Engineer: The target is the antitoxin VapB2 from Mycobacterium tuberculosis.

Target sequence: MSDVLIRDIPDDVLASLDAIAARLGLSRTEYIRRRLAQDAQTARVTVTAADLRRLRGAVAGLGDPELMRQAWR

Starting minibinder: SEEFEPLSEAEILEEIYEVALYMAESLVPHSGKGPKLLRELIAARNDEKALVSAAERIVKEFRRAAAGKKSPYLKNLGQGLKDLIEEFKEQ

In silico complex, binder last:
């Protein structure tokens, strides 16, 4: 058993989770625990638009001409 | 949050072109094959099979030219393009 602390969750996200949890008769914590267990069972790596945007951002950062020139030295 | 949508084949191919272009441009001062590889990539932009083949040749030469360098940046960049090509081929 482990505890996790997650900071900086947007208030509207928490409100949405609370509304769903309440509809199901669950506490926020119980609902989140159920969702984490479900996601862990079905996690698969799929290339998505968000993944490629993240990669493009990393490549853009690596696209610094000075960094490239330094790397080839 | 929105559903994660898979990228289209065309979107993945566009990323392959942009990364390959960046790598081929960097090869020009460090490999005698650089200028030809760059020209072949640009000429292949509108031909999917030719583009993938040109990008594969760029990965090969980039990794060869970078082999003597102690730079995680060059190694990660070469591996990154290789991974994009492999993902495209799995479509």
């Amino acid at each position: 058993m482990s505890d996790v602390l997650i900071r900086d969750i947007p208030d509207d996200v928490l409100a949405s989770l609370d509304a769903i949890a309440a509809r199901l008769g669950l506490s926020r914590t119980e609902y989140i625990r159920r969702r984490l267990a479900q996601d862990a069972q079905t996690a698969r790596v799929t290339v998505t638009a968000a993944d490629l945007r993240r990669l493009r951002g990393a490549v853009a950062g690596l696209g610094d001409p000075e960094l490239m020139r330094q790397a080839w030295r | 949050s929105e559903e994660f949508e898979p990228l289209s084949e065309a979107e993945i191919l566009e990323e392959i072109y942009e990364v390959a272009l960046y790598m081929a441009e960097s090869l020009v001062p460090h490999s005698g094959k650089g200028p030809k590889l760059l020209r072949e990539l640009i000429a292949a932009r509108n031909d999917e099979k030719a583009l993938v083949s040109a990008a594969e040749r760029i990965v090969k030469e980039f990794r060869r030219a970078a082999a003597g360098k102690k730079s995680p940046y060059l190694k990660n960049l070469g591996q990154g393009l290789k991974d994009l090509i492999e993902e495209f081929k799995e479509q």

Analyst: Every structure and every shift in binding here is a prediction, not a measurement.

Engineer: Summarise what E3→P + Y73→V + E87→K in the binder means for binding.

Analyst: Predicted binding stays just as poor. Neither this candidate nor the start settles into a reliable position on the target, so there are no contacts to compare. The start remains the incumbent.

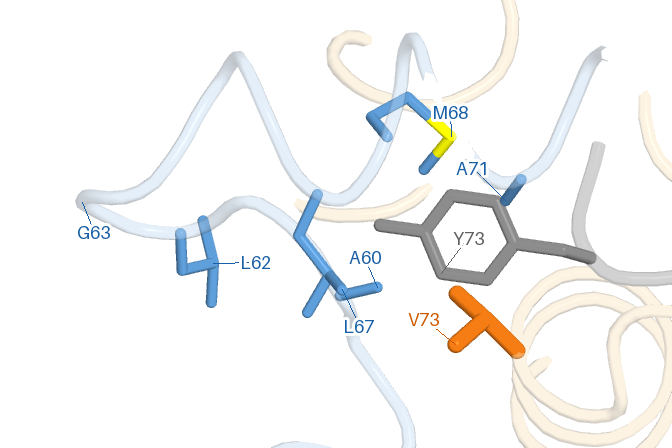
Binder change Y73→V, with the old side chain gray, the new one orange, and target residues including L62, L67 and M68 blue. The close-ups each come from a single predicted structure, whose polar contacts are dashed; the discussion ignores those that don't recur across predictions.

Engineer: Does F4→H + Y73→I + E87→K weaken or strengthen the association?

Analyst: Neither, by prediction. The binder's placement is still uncertain, so none of these changes is kept.

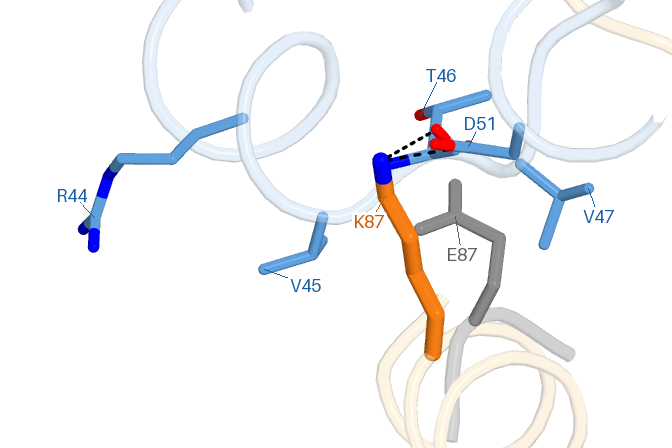
Binder change E87→K near target V45, T46 and D51, with the old binder laid onto the new pose.

Engineer: Up, down or flat: how does Y22→N + F62→I + Y73→W affect binding?

Analyst: Up, in the prediction, making this the incumbent. A credible pose appears, with binder W73 hydrogen-bonding to the backbone of target A58 and resting against G61, L62, L67, M68 and A71. Binder N22 only grazes target L62, and I62 makes no consistent contact. The tryptophan may anchor the pose, though removing Y22 could also matter.

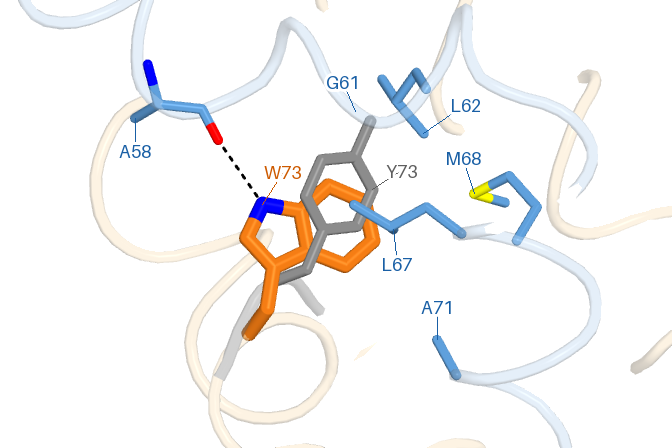
Binder change Y73→W near target A58, L62 and M68, with the old binder superimposed on the new pose.

Engineer: Does E3→P + L84→F + E87→K + E90→A retain, exceed or fall short of the incumbent's binding?

Analyst: It is predicted to far exceed it, and all four changes carry forward. In binder helix 4, E87 puts a negative charge beside target D51. Lysine turns that repulsion into a salt bridge and hydrogen-bonds to the target backbone at A43 and T46. Nearby, binder F84 covers target V47, D51 and L55. Binder P3 gives up a salt bridge to target R53, and A90 loses touch with target V45, so K87 and F84 seem the likelier contributors.

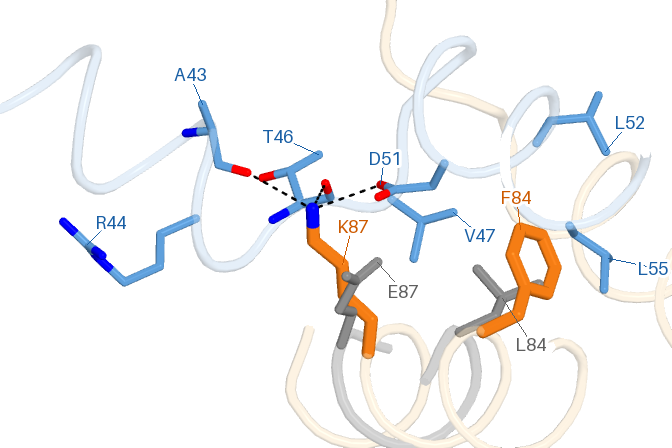
Binder changes E87→K + L84→F beside target T46, V47, D51 and L55.

Engineer: Is E5→H + I12→N + G80→W + K87→I good or bad news for binding?

Analyst: Very bad news, by prediction: no dependable pose survives, and the incumbent stays. Binder I87 cannot form the salt bridge to target D51, and N12 puts a polar group where isoleucine meets target V47. Binder W80 adds bulk where glycine skims target L55 and A58. Any of these could be responsible.

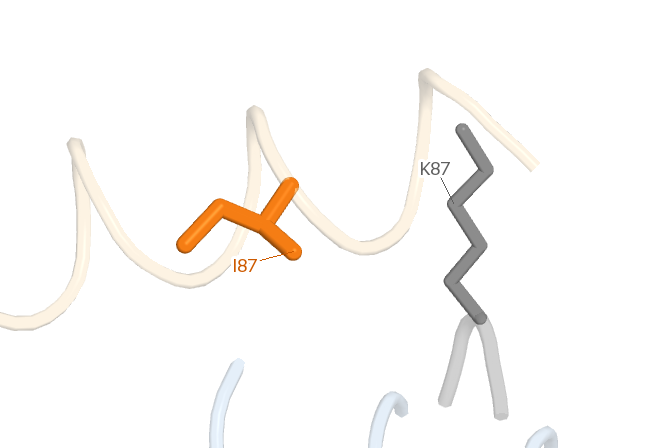
Binder change K87→I, with the old binder laid onto the new pose and no target residue near enough to draw.

Engineer: Suppose M23→I + K69→V + L81→Y were present. Would the binder be poorer or better?

Analyst: About as good as before in predicted binding, so the incumbent holds. Binder I23 still meets target L62, and Y81 still meets target L55. In a binder loop, V69 loses lysine's hydrogen bond to the backbone of target W72 but stays against that residue, suggesting the bond is dispensable.

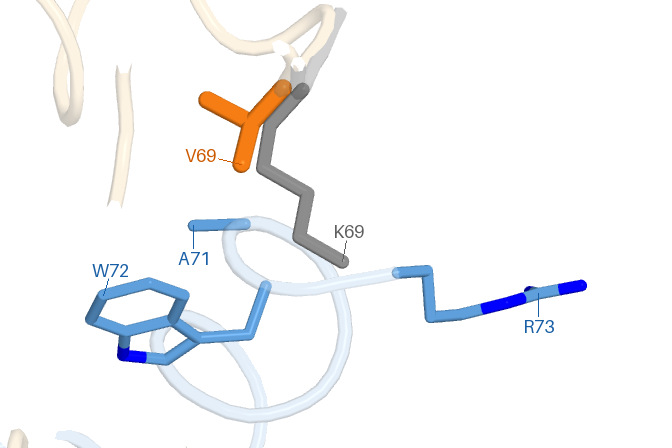
Binder change K69→V beside target A71, W72 and R73.

Engineer: Summarise the binding consequence of F4→S + L27→T + F84→N.

Analyst: Sharply reduced binding is predicted, with no trustworthy pose, and the candidate is dropped. Each change trades a hydrophobic contact for a smaller polar side chain: binder F4 against target T42, A43 and T48, L27 against target W72, and F84 against target V47 and L55. Losing that nonpolar cover probably explains the result.

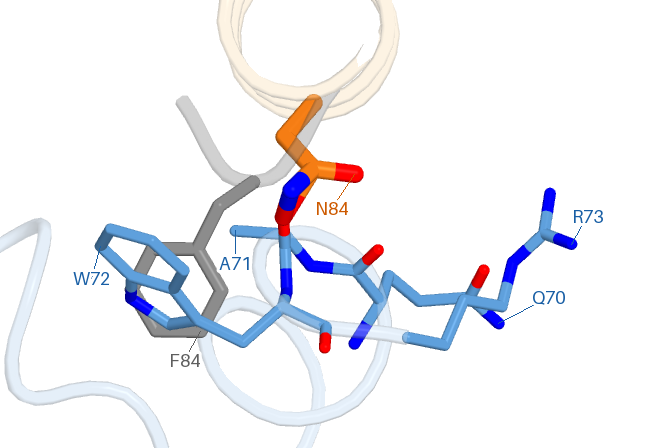
Binder change F84→N with target Q70, A71, W72 and R73, the old binder overlaid on the new pose.

Engineer: Does F4→N + N22→L + W73→V weaken or strengthen the association?

Analyst: It strengthens the modelled association and becomes the incumbent. Binder L22, in helix 1, gives target L62 a hydrophobic partner, plausibly a better match than asparagine. Binder V73 keeps only target L67 and A71, so tryptophan is not essential there. Binder N4 largely lets go of the target, while neighbouring P3 gains backbone hydrogen bonds to target T48 and A50.

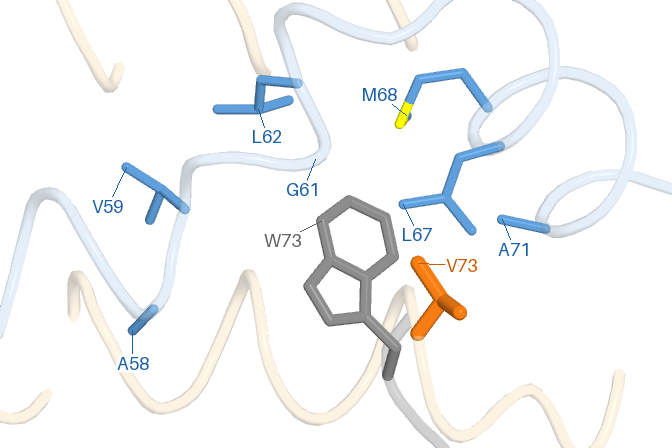
Binder change W73→V among target A58, L62, L67, M68 and A71.

Engineer: Up, down or flat for E2→N + V19→A + S26→D + L77→A?

Analyst: Flat, as computed, so nothing carries forward. Binder A77 loses target M68 but gains a backbone hydrogen bond with A58. Binder D26 now meets target M68, and position 19 shifts from target V59 to L55. Meanwhile binder L22 and M23 come away from target L62, so gains and losses may cancel.

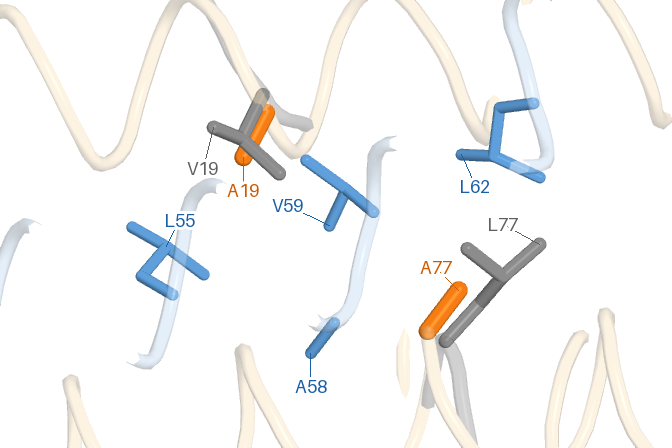
Binder changes L77→A + V19→A near target L55, A58, V59 and L62, with the old binder laid onto the new pose.

Engineer: Determine whether H30→W + I62→L + V73→F retains, exceeds or falls short of the incumbent's binding.

Analyst: It falls short in the prediction and is set aside. Binder W30 stays against target W72, but leucine at binder position 62 hardly reaches that ring. Binder F73 spreads onto target V59, G61 and M68, while binder L77 loses M68. Looser packing around W72 or crowding by F73 could be the cost.

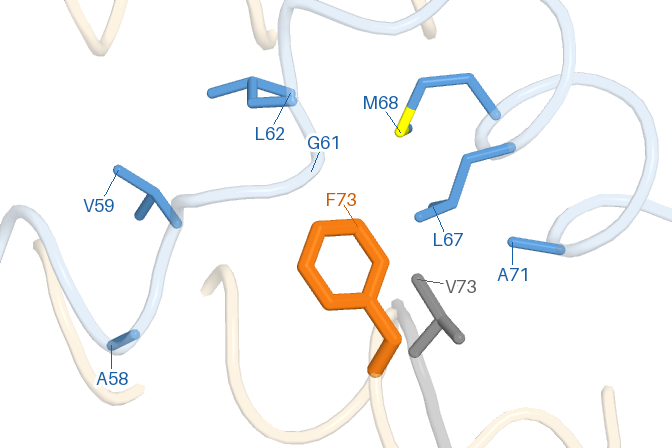
Binder change V73→F among target V59, G61, L67 and M68.

Engineer: Is E15→A + I62→F + L77→A good or bad news for binding?

Analyst: Good news for predicted binding, and this candidate takes over. Binder F62, the starting residue in helix 3, touches both target L62 and W72, where isoleucine reaches only W72. Binder A77 again bonds to target A58 through the backbone, and binder A66 and L74 pick up target W72 and M68 respectively. This closer fit apparently outweighs losing the salt bridge from binder E15 to target R56, though no change is isolated.

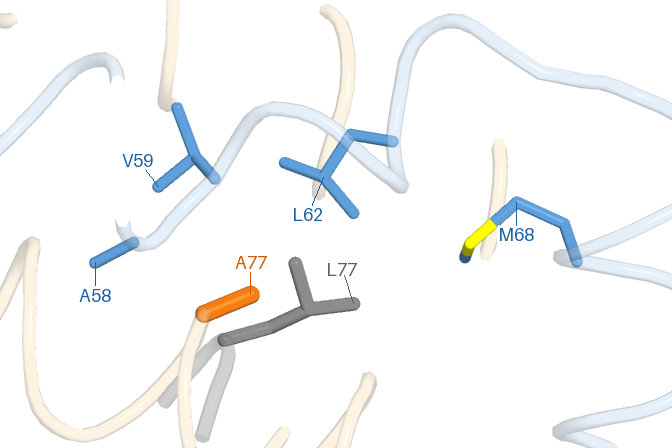
Binder change L77→A beside target A58, V59, L62 and M68.

Engineer: Suppose P3→D + M23→I + S26→D were present. Would the binder be poorer or better?

Analyst: It is expected to bind about as well, leaving the incumbent in place. Binder D3 adds a salt bridge to target R53, and D26 a hydrogen bond to target W72. Binder I23 keeps target L62, but binder L22 and F62 lose it. The polar gains may merely offset the lost packing.

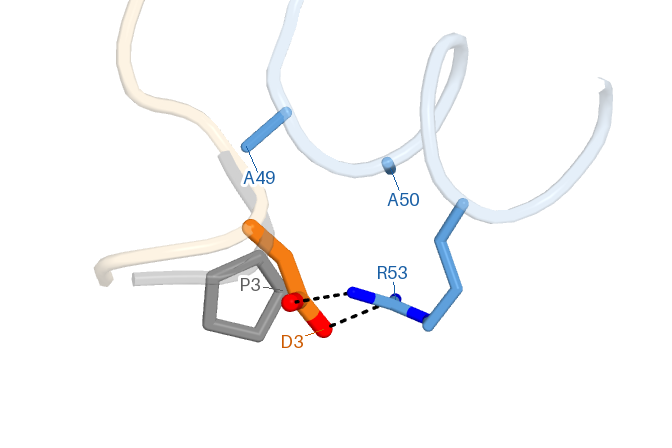
Binder change P3→D beside target A49, A50 and R53.

Engineer: Summarise the effect of N4→Y + H30→M + A77→W.

Analyst: Reduced binding is predicted, so the incumbent stands. Binder Y4 reaches target T42 and A43, and M30 keeps target W72. Binder W77 touches more of the target than alanine does, but swaps the backbone bond with target A58 for a bond to A60, and binder F62 parts from target L62. The large ring may wedge the chains apart.

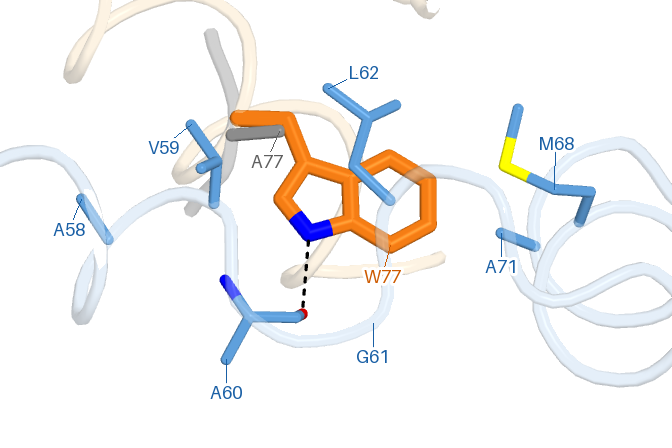
Binder change A77→W among target A58, V59, A60, L62 and M68.

Engineer: Does N4→H + V19→A + H30→R weaken or strengthen the association?

Analyst: Neither, as modelled, and the incumbent is unchanged. Binder H4 still just brushes target T48, A19 keeps target L55 and V59, and R30 keeps target W72. These positions seem fairly tolerant.

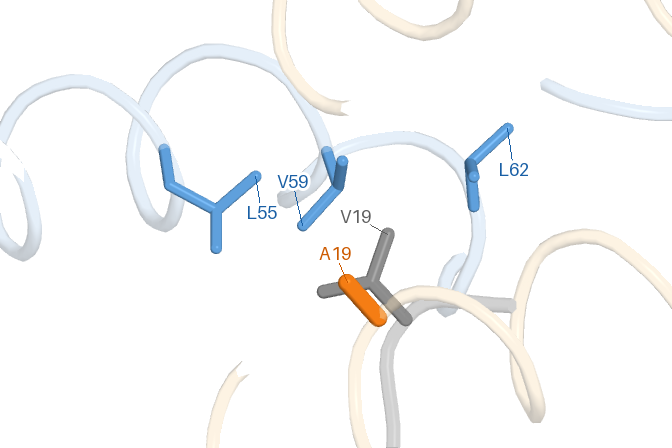
Binder change V19→A beside target L55, V59 and L62.

Engineer: Up, down or flat for N76→W + A77→W + G80→M?

Analyst: Down, by prediction, so the changes are discarded. These larger helix 4 side chains all find the target: W76 at target A58, W77 around target V59 and M68, and M80 at target R54, L55 and A58. Yet binder L7, F62 and A66 lose target V47, L62 and W72 respectively. Bulk here seems to disturb the fit elsewhere.

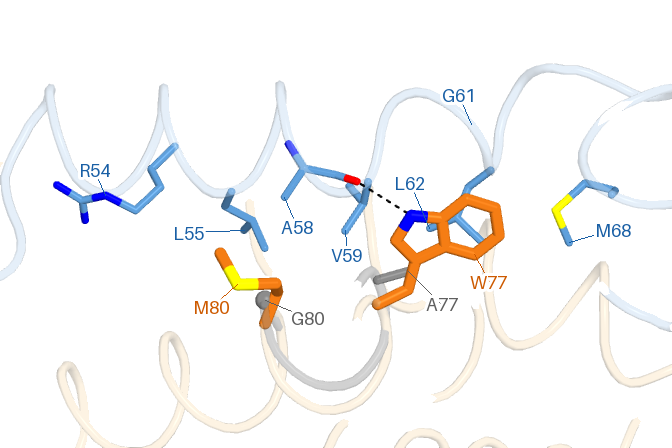
Binder changes A77→W + G80→M beside target R54, L55, A58, V59 and M68.

Engineer: Which design ranks highest overall?

Analyst: The incumbent, predicted to bind far better than the start. It differs by E3→P + F4→N + E15→A + Y22→L + Y73→V + L77→A + L84→F + E87→K + E90→A.

Final sequence: SEPNEPLSEAEILEAIYEVALLMAESLVPHSGKGPKLLRELIAARNDEKALVSAAERIVKEFRRAAAGKKSPVLKNAGQGLKDFIEKFKAQ

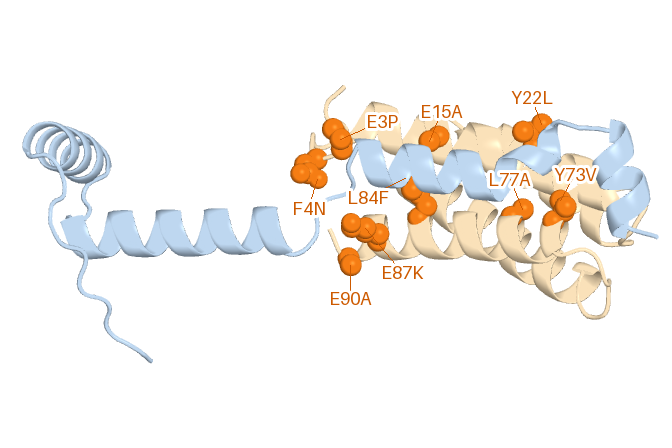
The whole final complex, with the target pale blue, the binder pale orange and side chains that differ from the start as orange spheres.

Engineer: What does this target want from a binder?

Analyst: The predictions favor hydrophobic cover along its helices. Binder F84 lies over target V47, L52 and L55, with L81 also on L55. Binder L22, M23 and F62 surround target L62, while binder F62, A66 and L74 gather around target W72. They also favor a positive side chain at binder position 87, facing target D51, although K87 does not rescue every candidate. Backbone hydrogen bonds from binder P3, E5 and L7 hold target A50, A49 and V47.

On binder helix 4, the favored pattern is compact: valine at 73, alanine at 77 and glycine at 80. Because the changes come in groups, each preference is an inference, but the predictions argue against bulk at 77 and 80, a negative charge facing target D51, and polar replacements at hydrophobic binder positions such as 12 and 84.